# Reshaping a Minibinder Interface with Acyloxyacyl Hydrolase

The starting design is a 67-residue minibinder that lays two helices across the strands of its target, an acyloxyacyl hydrolase from *Amaricoccus* sp. (possibly one domain of it).

Target sequence: MKTTGFARALVLVALLASPRAGAFEFAAAVGMDNLRGNGVPDYAVEARTGPLWTRPRFELALGAAVEADDSDLWAGAGPVLFFPLGDRLRLEASVMLGGYGEGEWGNDLGTEFPMFRSQLGFSVAVAENWWLGLMANHKSNASTAVDNPGIESVLLVVAHRF

Starting design: SLTPTEKAVVEFLDFMIEQLQKQIDKIEAEMESGDMSDEEEERAEADKTILRLNIAIANFIKNAIEN

Co-folded model of the target and the binder:
Amino acid sequence: MKTTGFARALVLVALLASPRAGAFEFAAAVGMDNLRGNGVPDYAVEARTGPLWTRPRFELALGAAVEADDSDLWAGAGPVLFFPLGDRLRLEASVMLGGYGEGEWGNDLGTEFPMFRSQLGFSVAVAENWWLGLMANHKSNASTAVDNPGIESVLLVVAHRF
Amino acid sequence: SLTPTEKAVVEFLDFMIEQLQKQIDKIEAEMESGDMSDEEEERAEADKTILRLNIAIANFIKNAIEN
Repeated sequence: MKTTGFARALVLVALLASPRAGAFEFAAAVGMDNLRGNGVPDYAVEARTGPLWTRPRFELALGAAVEADDSDLWAGAGPVLFFPLGDRLRLEASVMLGGYGEGEWGNDLGTEFPMFRSQLGFSVAVAENWWLGLMANHKSNASTAVDNPGIESVLLVVAHRF
Repeated sequence: SLTPTEKAVVEFLDFMIEQLQKQIDKIEAEMESGDMSDEEEERAEADKTILRLNIAIANFIKNAIEN
């Protein structure tokens, strides 16, 4: 038995609950899932630490997210990068290791751990501690690449930093 | 030296990279043995590209933590 991604994911969740997490950010999102097939409404919530590592051109936080449509659920955790572009704009990139609950999507990836979510987008500060963003993500389960291609979503996101 | 938190994150990133590479290898095996259409082959290449970008991001983060 490896000290598996499950155990490492638990460590990341514990870090999010840690007093050392700093300013906390919560995001809620709505959009469209399964863009290359039968598009369906998609929803997500995400919690992020404040910046845990700051470098001249980027900030790194840790995040955990749940994303669901009518029939399927994904949940995962991983790093979130913020690339500030001036005072009000930031690019966001994240890679999360997660698990996938079964679904009847038409382009079903099957139920498997791990299923990675790769997300890229940008957000604009629209008020103090409030961000509005547009994100695209891709969830992948390589065992189905030929017959069941990866799933893409586009999400409108609102985020608040506490 | 790395704090316990930094060490845990680096270990998690190493595991992610391993799993990402396994997914790329599986796609490549399917491409070599499958009778794919042009469209299916294009999608497989796109999926591999995204996975490779994820590996690059994970390595970038590891380097930032370790240096």

On the binder's first helix, Phe12, Phe15 and Met16 gather around target Leu97, while Leu20 meets target Phe116. On the second, Ile57 rests on target Val95, and Ile61 on target Leu60, Pro79 and Leu81.

All structures and binding effects here come from computation, not measurement. Each variant makes replacements in the template, the best binder so far, and is compared with it.

## 1. Phe15Leu, Gln23Ser, Phe60Leu

Once Phe15Leu, Gln23Ser and Phe60Leu are introduced, the design becomes a weaker predicted binder. In the template, Phe15 touches target Gly5 and Leu97, Gln23 meets target Ala142, and Phe60 lies against target Phe58. Each replacement is smaller and may bury less surface, but the variant cannot be placed reliably enough to tell.

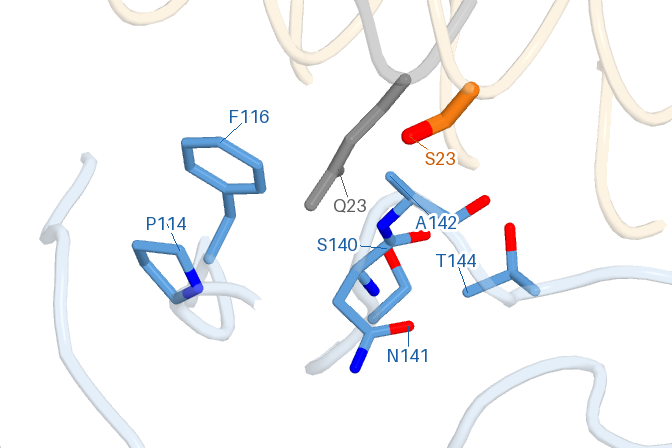
Gln23Ser is shown with the old side chain gray, the new one orange, and target residues, including Phe116 and Ala142, blue. In every panel, a dashed line is a polar contact in that particular model; the discussion ignores those that don't recur across predictions.

## 2. Leu13Tyr, Ala64Tyr

Predicted affinity after Leu13Tyr and Ala64Tyr stands below that of the template. Leu13 originally grazes target Pro79, and Ala64 shares a backbone hydrogen bond with target Arg55. A bulky ring may crowd either site, although the variant's binding geometry is uncertain.

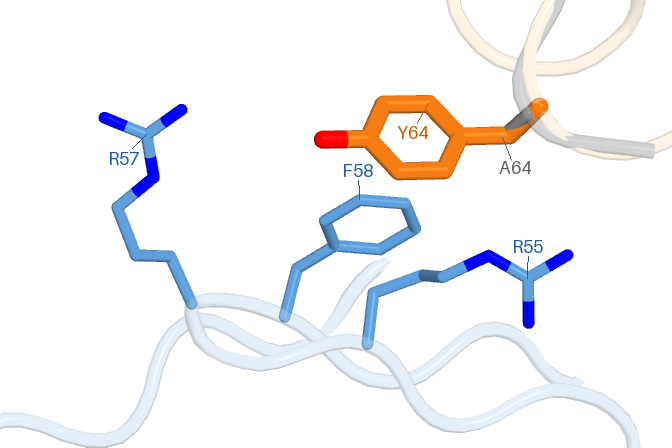
Ala64Tyr is overlaid on the template's pose beside target Arg55, Arg57 and Phe58.

## 3. Asp47Glu, Ile57Phe

Relative to the template, Asp47Glu with Ile57Phe is predicted to favor complex formation strongly. Both lie on the second helix. Asp47 scarcely reaches target His138, whereas glutamate, one methylene longer, hydrogen-bonds to target His138 and Ser140. Phe57 keeps isoleucine's contact with target Val95 and spreads onto Pro79, Leu81, Ala93 and Ser94, a largely nonpolar patch suited to a broad ring. Binder Phe60 also gains contact with target Leu81.

Either replacement could supply much of the gain. Both are carried forward in the new template.

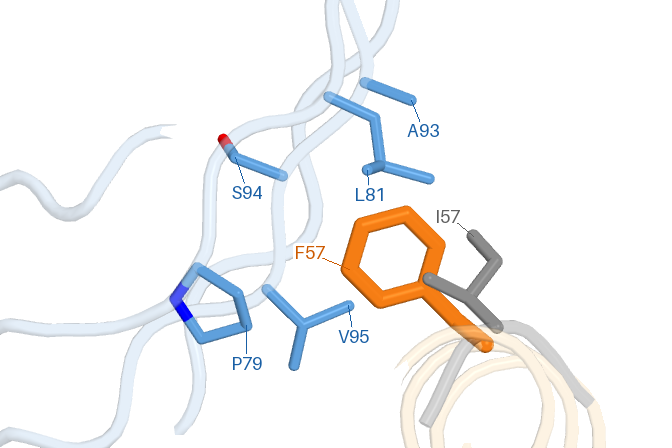
Ile57Phe appears among target Pro79, Leu81, Ala93, Ser94 and Val95.

## 4. Leu51Ile, Phe57Leu

With Leu51Ile and Phe57Leu, computed binding comes out weaker than for the template. Position 51 gives up only a glancing contact with target Ser140. Leu57 still meets target Leu81, Ser94 and Val95 but misses Pro79 and Ala93, suggesting that this patch rewards reach as well as hydrophobicity.

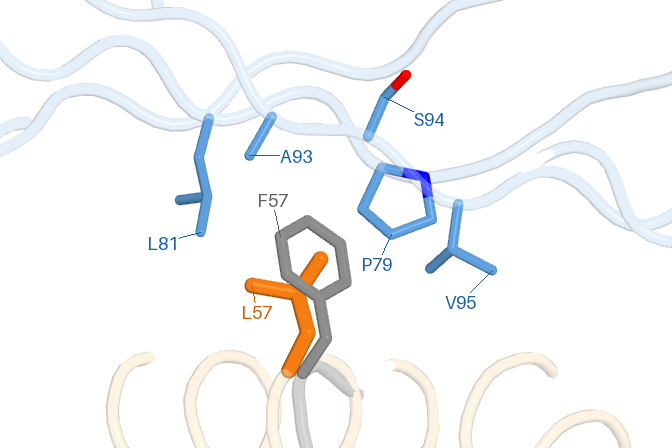
Phe57Leu is drawn with target Pro79, Leu81, Ala93 and Val95.

## 5. Phe15Asn, Leu20Trp

Introducing Phe15Asn and Leu20Trp into the binder sharply lowers its predicted affinity. Small, polar Asn15 loses the ring's contacts with target Met1 and Leu97. Trp20 retains target Phe116 and adds Val95. Meanwhile, binder Val9 leaves target Trp53, and binder Gln23 moves its hydrogen bond from the backbone of target Pro114 to that of Asn141. Lost nonpolar packing, displacement by the large indole, or both may be responsible.

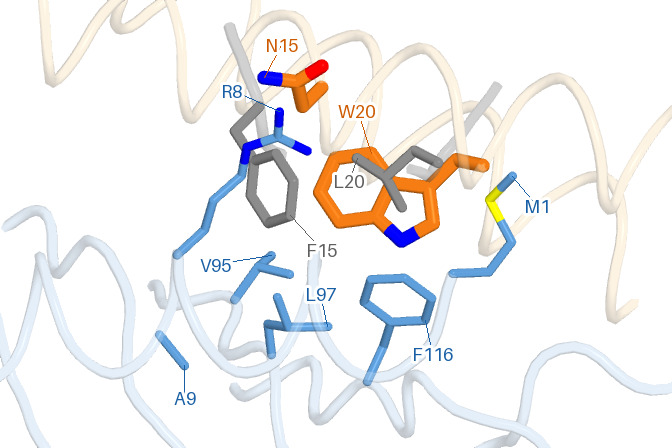
Phe15Asn and Leu20Trp are shown with target Met1, Val95, Leu97 and Phe116.

## 6. Glu11Lys, Glu47Gln, Phe57Gln

Once Glu11Lys, Glu47Gln and Phe57Gln are introduced, the design is expected to bind far more weakly. No dependable structure of the complex emerges, so the explanation rests on chemistry. Lys11 puts a positive charge where glutamate forms a salt bridge with target Arg8. Gln47 removes the charge from the partner of target His138 and Ser140, and Gln57 brings a polar amide to the nonpolar patch.

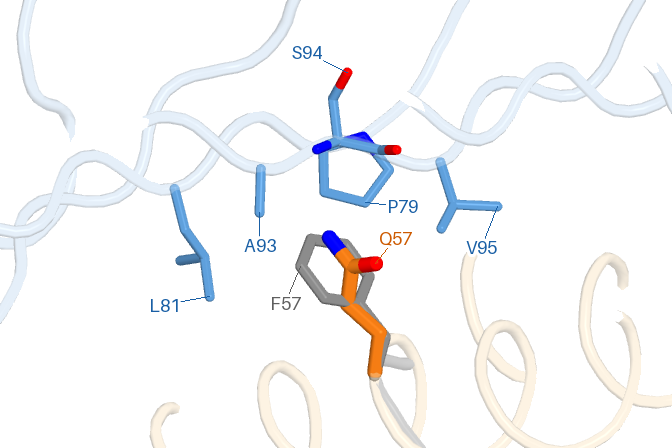
Phe57Gln is overlaid on the template's pose near target Pro79, Leu81 and Val95.

## 7. Phe15Leu, Gln23Asn

Modelled affinity after Phe15Leu and Gln23Asn stands below that of the template. Leu15 keeps target Leu97 and trades Met1 for Gly5. Gln23 lies against target Phe116 and hydrogen-bonds to target Ser140 and the Pro114 backbone, while the shorter Asn23 only touches target Ala142. Binder Met16 also loses target Phe116, although binder Val9 gains target Leu62. A looser hold around Phe116 plausibly contributes.

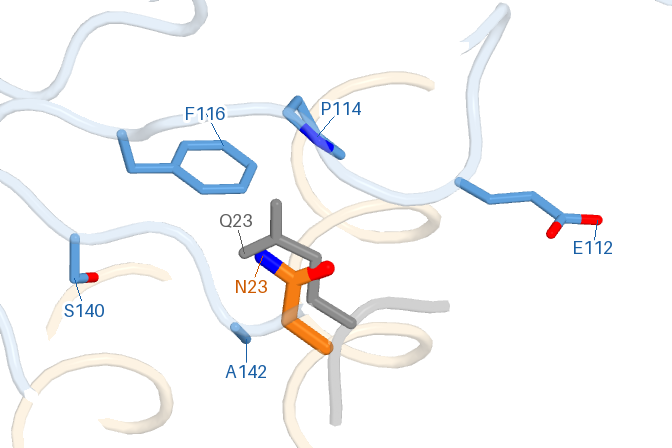
Gln23Asn appears with target Pro114, Phe116, Ser140 and Ala142.

## 8. Leu20His, Ile27Val, Ile65Thr

Relative to the template, Leu20His, Ile27Val and Ile65Thr seem to leave predicted complex formation about unchanged. His20 preserves the contact with target Phe116, and Thr65 that with target Trp53. Position 27 has no lasting partner before or after. Nearby, contacts are both gained and lost. These sites appear to tolerate the replacements, but the template is retained.

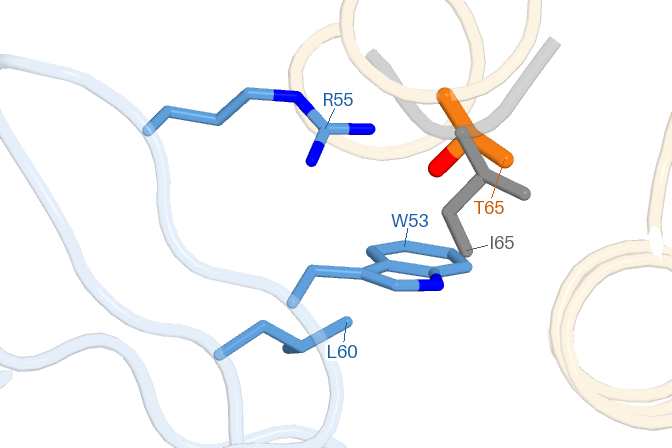
Ile65Thr is drawn beside target Trp53, Arg55 and Leu60.

## 9. Phe12Met, Lys22Ile, Ile61His

With Phe12Met, Lys22Ile and Ile61His, predicted binding comes out much weaker than for the template. Lys22 has no stable target contact to lose, but Phe12 covers target Leu12, Gly78 and Leu97, and Ile61 sits among target Leu60, Pro79 and Leu81. Removing the ring or burying a polar histidine could be costly, though the new contacts cannot be established.

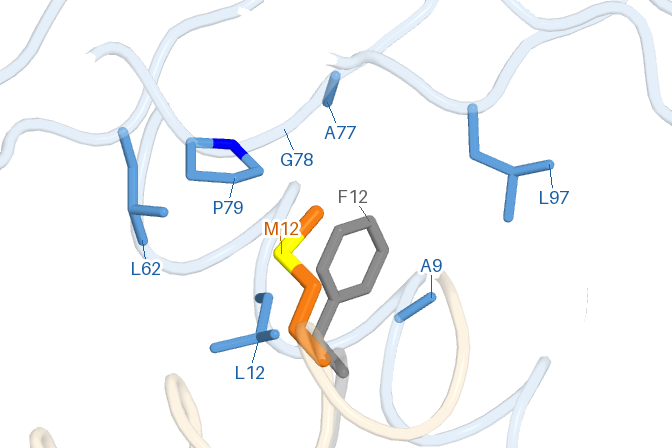
Phe12Met is shown with target Leu12, Gly78, Pro79 and Leu97.

## 10. Leu13Ile, Glu47Ala

Introducing Leu13Ile and Glu47Ala greatly lowers the binder's computed affinity. Ala47 cannot make glutamate's hydrogen bonds to target His138 and Ser140, and merely brushes target Ala145. Position 13 loses target Pro79, as does binder Phe57. New contacts from the first helix evidently do not compensate. The result suggests that the Glu47 hydrogen bonds matter, but the packing losses may share the blame.

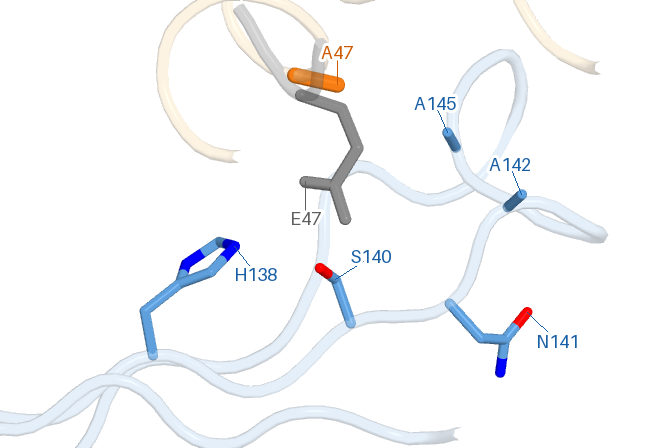
Glu47Ala appears beside target His138, Ser140 and Ala145.

## 11. Leu20Met, Arg43Lys, Phe57Ser

Once Leu20Met, Arg43Lys and Phe57Ser are introduced, the design becomes a far weaker predicted binder. Its placement on the target is unresolved. Met20 keeps a hydrophobic side chain at the position facing target Phe116. Lys43 keeps the positive charge of arginine, which lies near target Arg36 and hydrogen-bonds to the backbone of target Val146. Exchanging the Phe57 ring for a small hydroxyl side chain is the most drastic change and the likeliest cause.

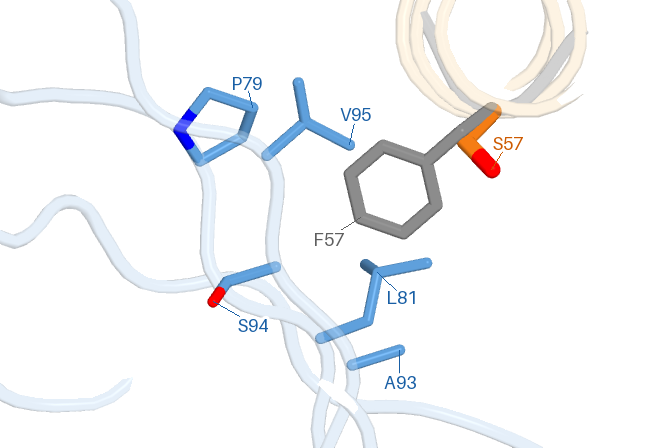
Phe57Ser is overlaid on the template's pose among target Pro79, Leu81 and Val95.

## 12. Gln23Arg, Phe57Val

Expected affinity after Gln23Arg and Phe57Val stands far below that of the template. Arg23 exchanges glutamine's contacts for a hydrogen bond to the backbone of target Asn141. Val57 reaches only target Val95, much as the original isoleucine does. Binder Phe60 loses target Leu81 and binder Met16 loses target Phe116, so packing appears to suffer along both helices.

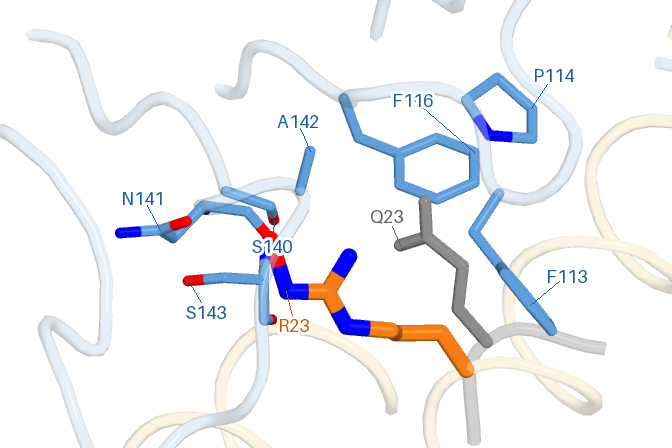
Gln23Arg is drawn with target Pro114, Phe116, Ser140 and Asn141.

## 13. Gln23Met, Ala44Gly, Ala64Glu

Relative to the template, Gln23Met, Ala44Gly and Ala64Glu are predicted to favor complex formation. Met23 gives up glutamine's hydrogen bonds but lays its flexible side chain along target Phe116, Ser140, Asn141 and Ala142, perhaps at a lower cost in shedding water. Glu64 keeps the backbone hydrogen bond with target Arg55, adds a salt bridge to it, and touches target Phe58. Position 44, previously without a steady partner, just grazes target Val146, and binder Phe12 gains target Ala77.

The individual contributions cannot be separated. All three replacements pass into the new template.

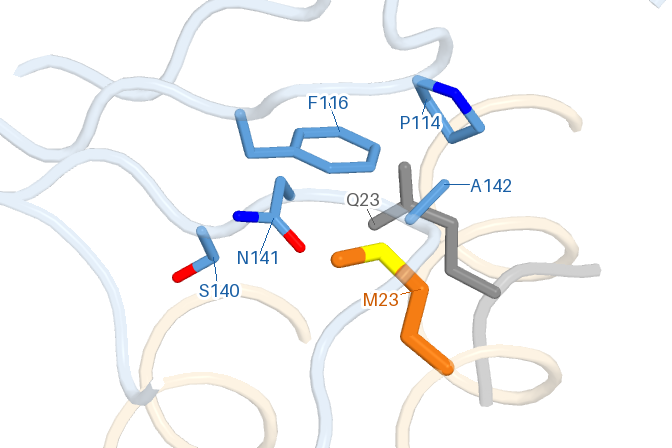
Gln23Met appears among target Phe116, Ser140, Asn141 and Ala142.

## 14. Gln19Leu, Asn54Glu, Glu64Ala

With Gln19Leu, Asn54Glu and Glu64Ala, modelled binding comes out about equal to the template's. Leu19 keeps target Pro114 and Phe116 and adds Leu97. Glu54, like asparagine, touches target Val95 and hydrogen-bonds to target Ser118. Ala64 loses the salt bridge to target Arg55, so either that bridge contributes little or the other replacements offset its loss. The template stays.

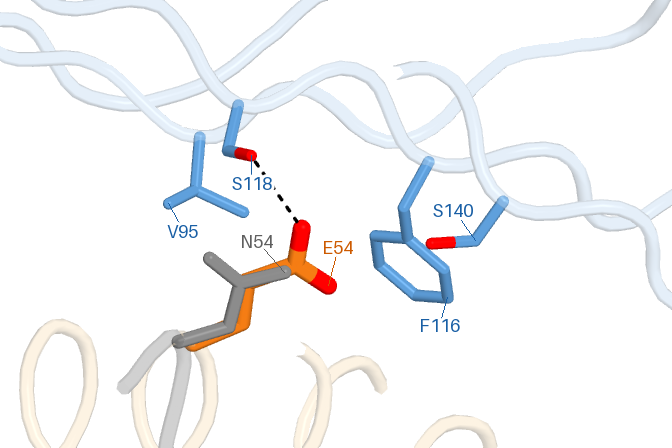
Asn54Glu is shown with target Val95, Phe116 and Ser118.

## 15. Leu13Ala, Phe57Val

Introducing Leu13Ala and Phe57Val steeply lowers the binder's predicted affinity. Ala13 falls short of target Pro79, which leucine touches, and Val57 again retains only target Val95. Both shortened side chains withdraw from the same region, probably leaving it poorly filled.

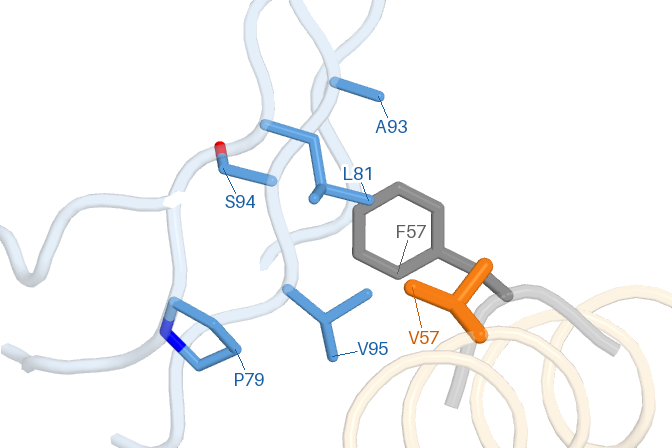
Phe57Val is drawn with target Pro79, Leu81 and Val95.

## 16. Glu6Val, Phe57Trp

Once Glu6Val and Phe57Trp are introduced, the design is predicted to bind much more weakly. Val6 still touches target Trp53 but loses glutamate's hydrogen bond to it. Trp57 meets the same target residues as phenylalanine. Binder Ile65 loses target Leu60, while new contacts form along the target loop from Ala142 to Val146. These changes do not readily explain so large a drop, although the indole may fit with strain.

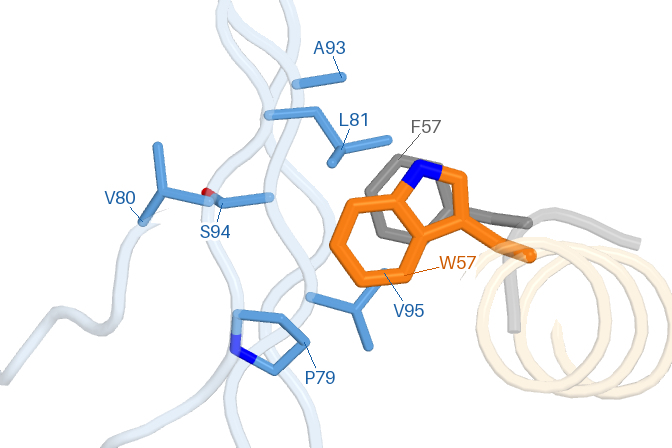
Phe57Trp appears among target Pro79, Val80, Leu81, Ala93 and Val95.

## What the target wants from a binder

The best design overall is variant 13, which carries Gln23Met, Ala44Gly, Asp47Glu, Ile57Phe and Ala64Glu. It is predicted to bind far better than the starting design, through a confidently modelled interface.

Final sequence: SLTPTEKAVVEFLDFMIEQLQKMIDKIEAEMESGDMSDEEEERGEAEKTILRLNIAFANFIKNEIEN

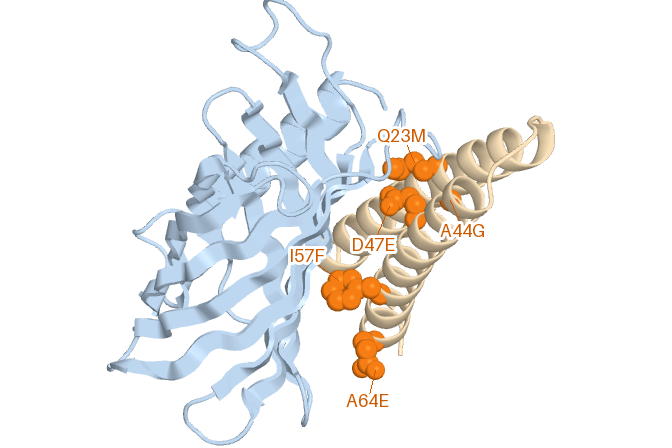
The whole final complex shows the target in pale blue and the binder in pale orange, with side chains that differ from the start as orange spheres.

The predictions favor a closely fitted hydrophobic center. Binder position 57 does best as phenylalanine, spanning target Pro79, Leu81 and Val95. Every variant that replaces it fares worse, though always alongside other replacements. Nonpolar binder residues Phe12, Leu13, Phe15, Met16, Phe60 and Ile61 extend this packing across the target's strands.

Around that center, the predictions favor side chains with enough reach: glutamate at binder position 47 to hydrogen-bond with target His138 and Ser140, and methionine at 23 to lie along target Phe116 and Ala142. Position 54 accepts asparagine or glutamate as a partner for target Ser118. Glutamate at 64 complements target Arg55 but may be dispensable, and binder positions 20, 27 and 65 allow some variation.

The changes to avoid, on these predictions, are shrinking or enlarging the ring at 57, shortening Glu47, and putting smaller or polar side chains into the hydrophobic center.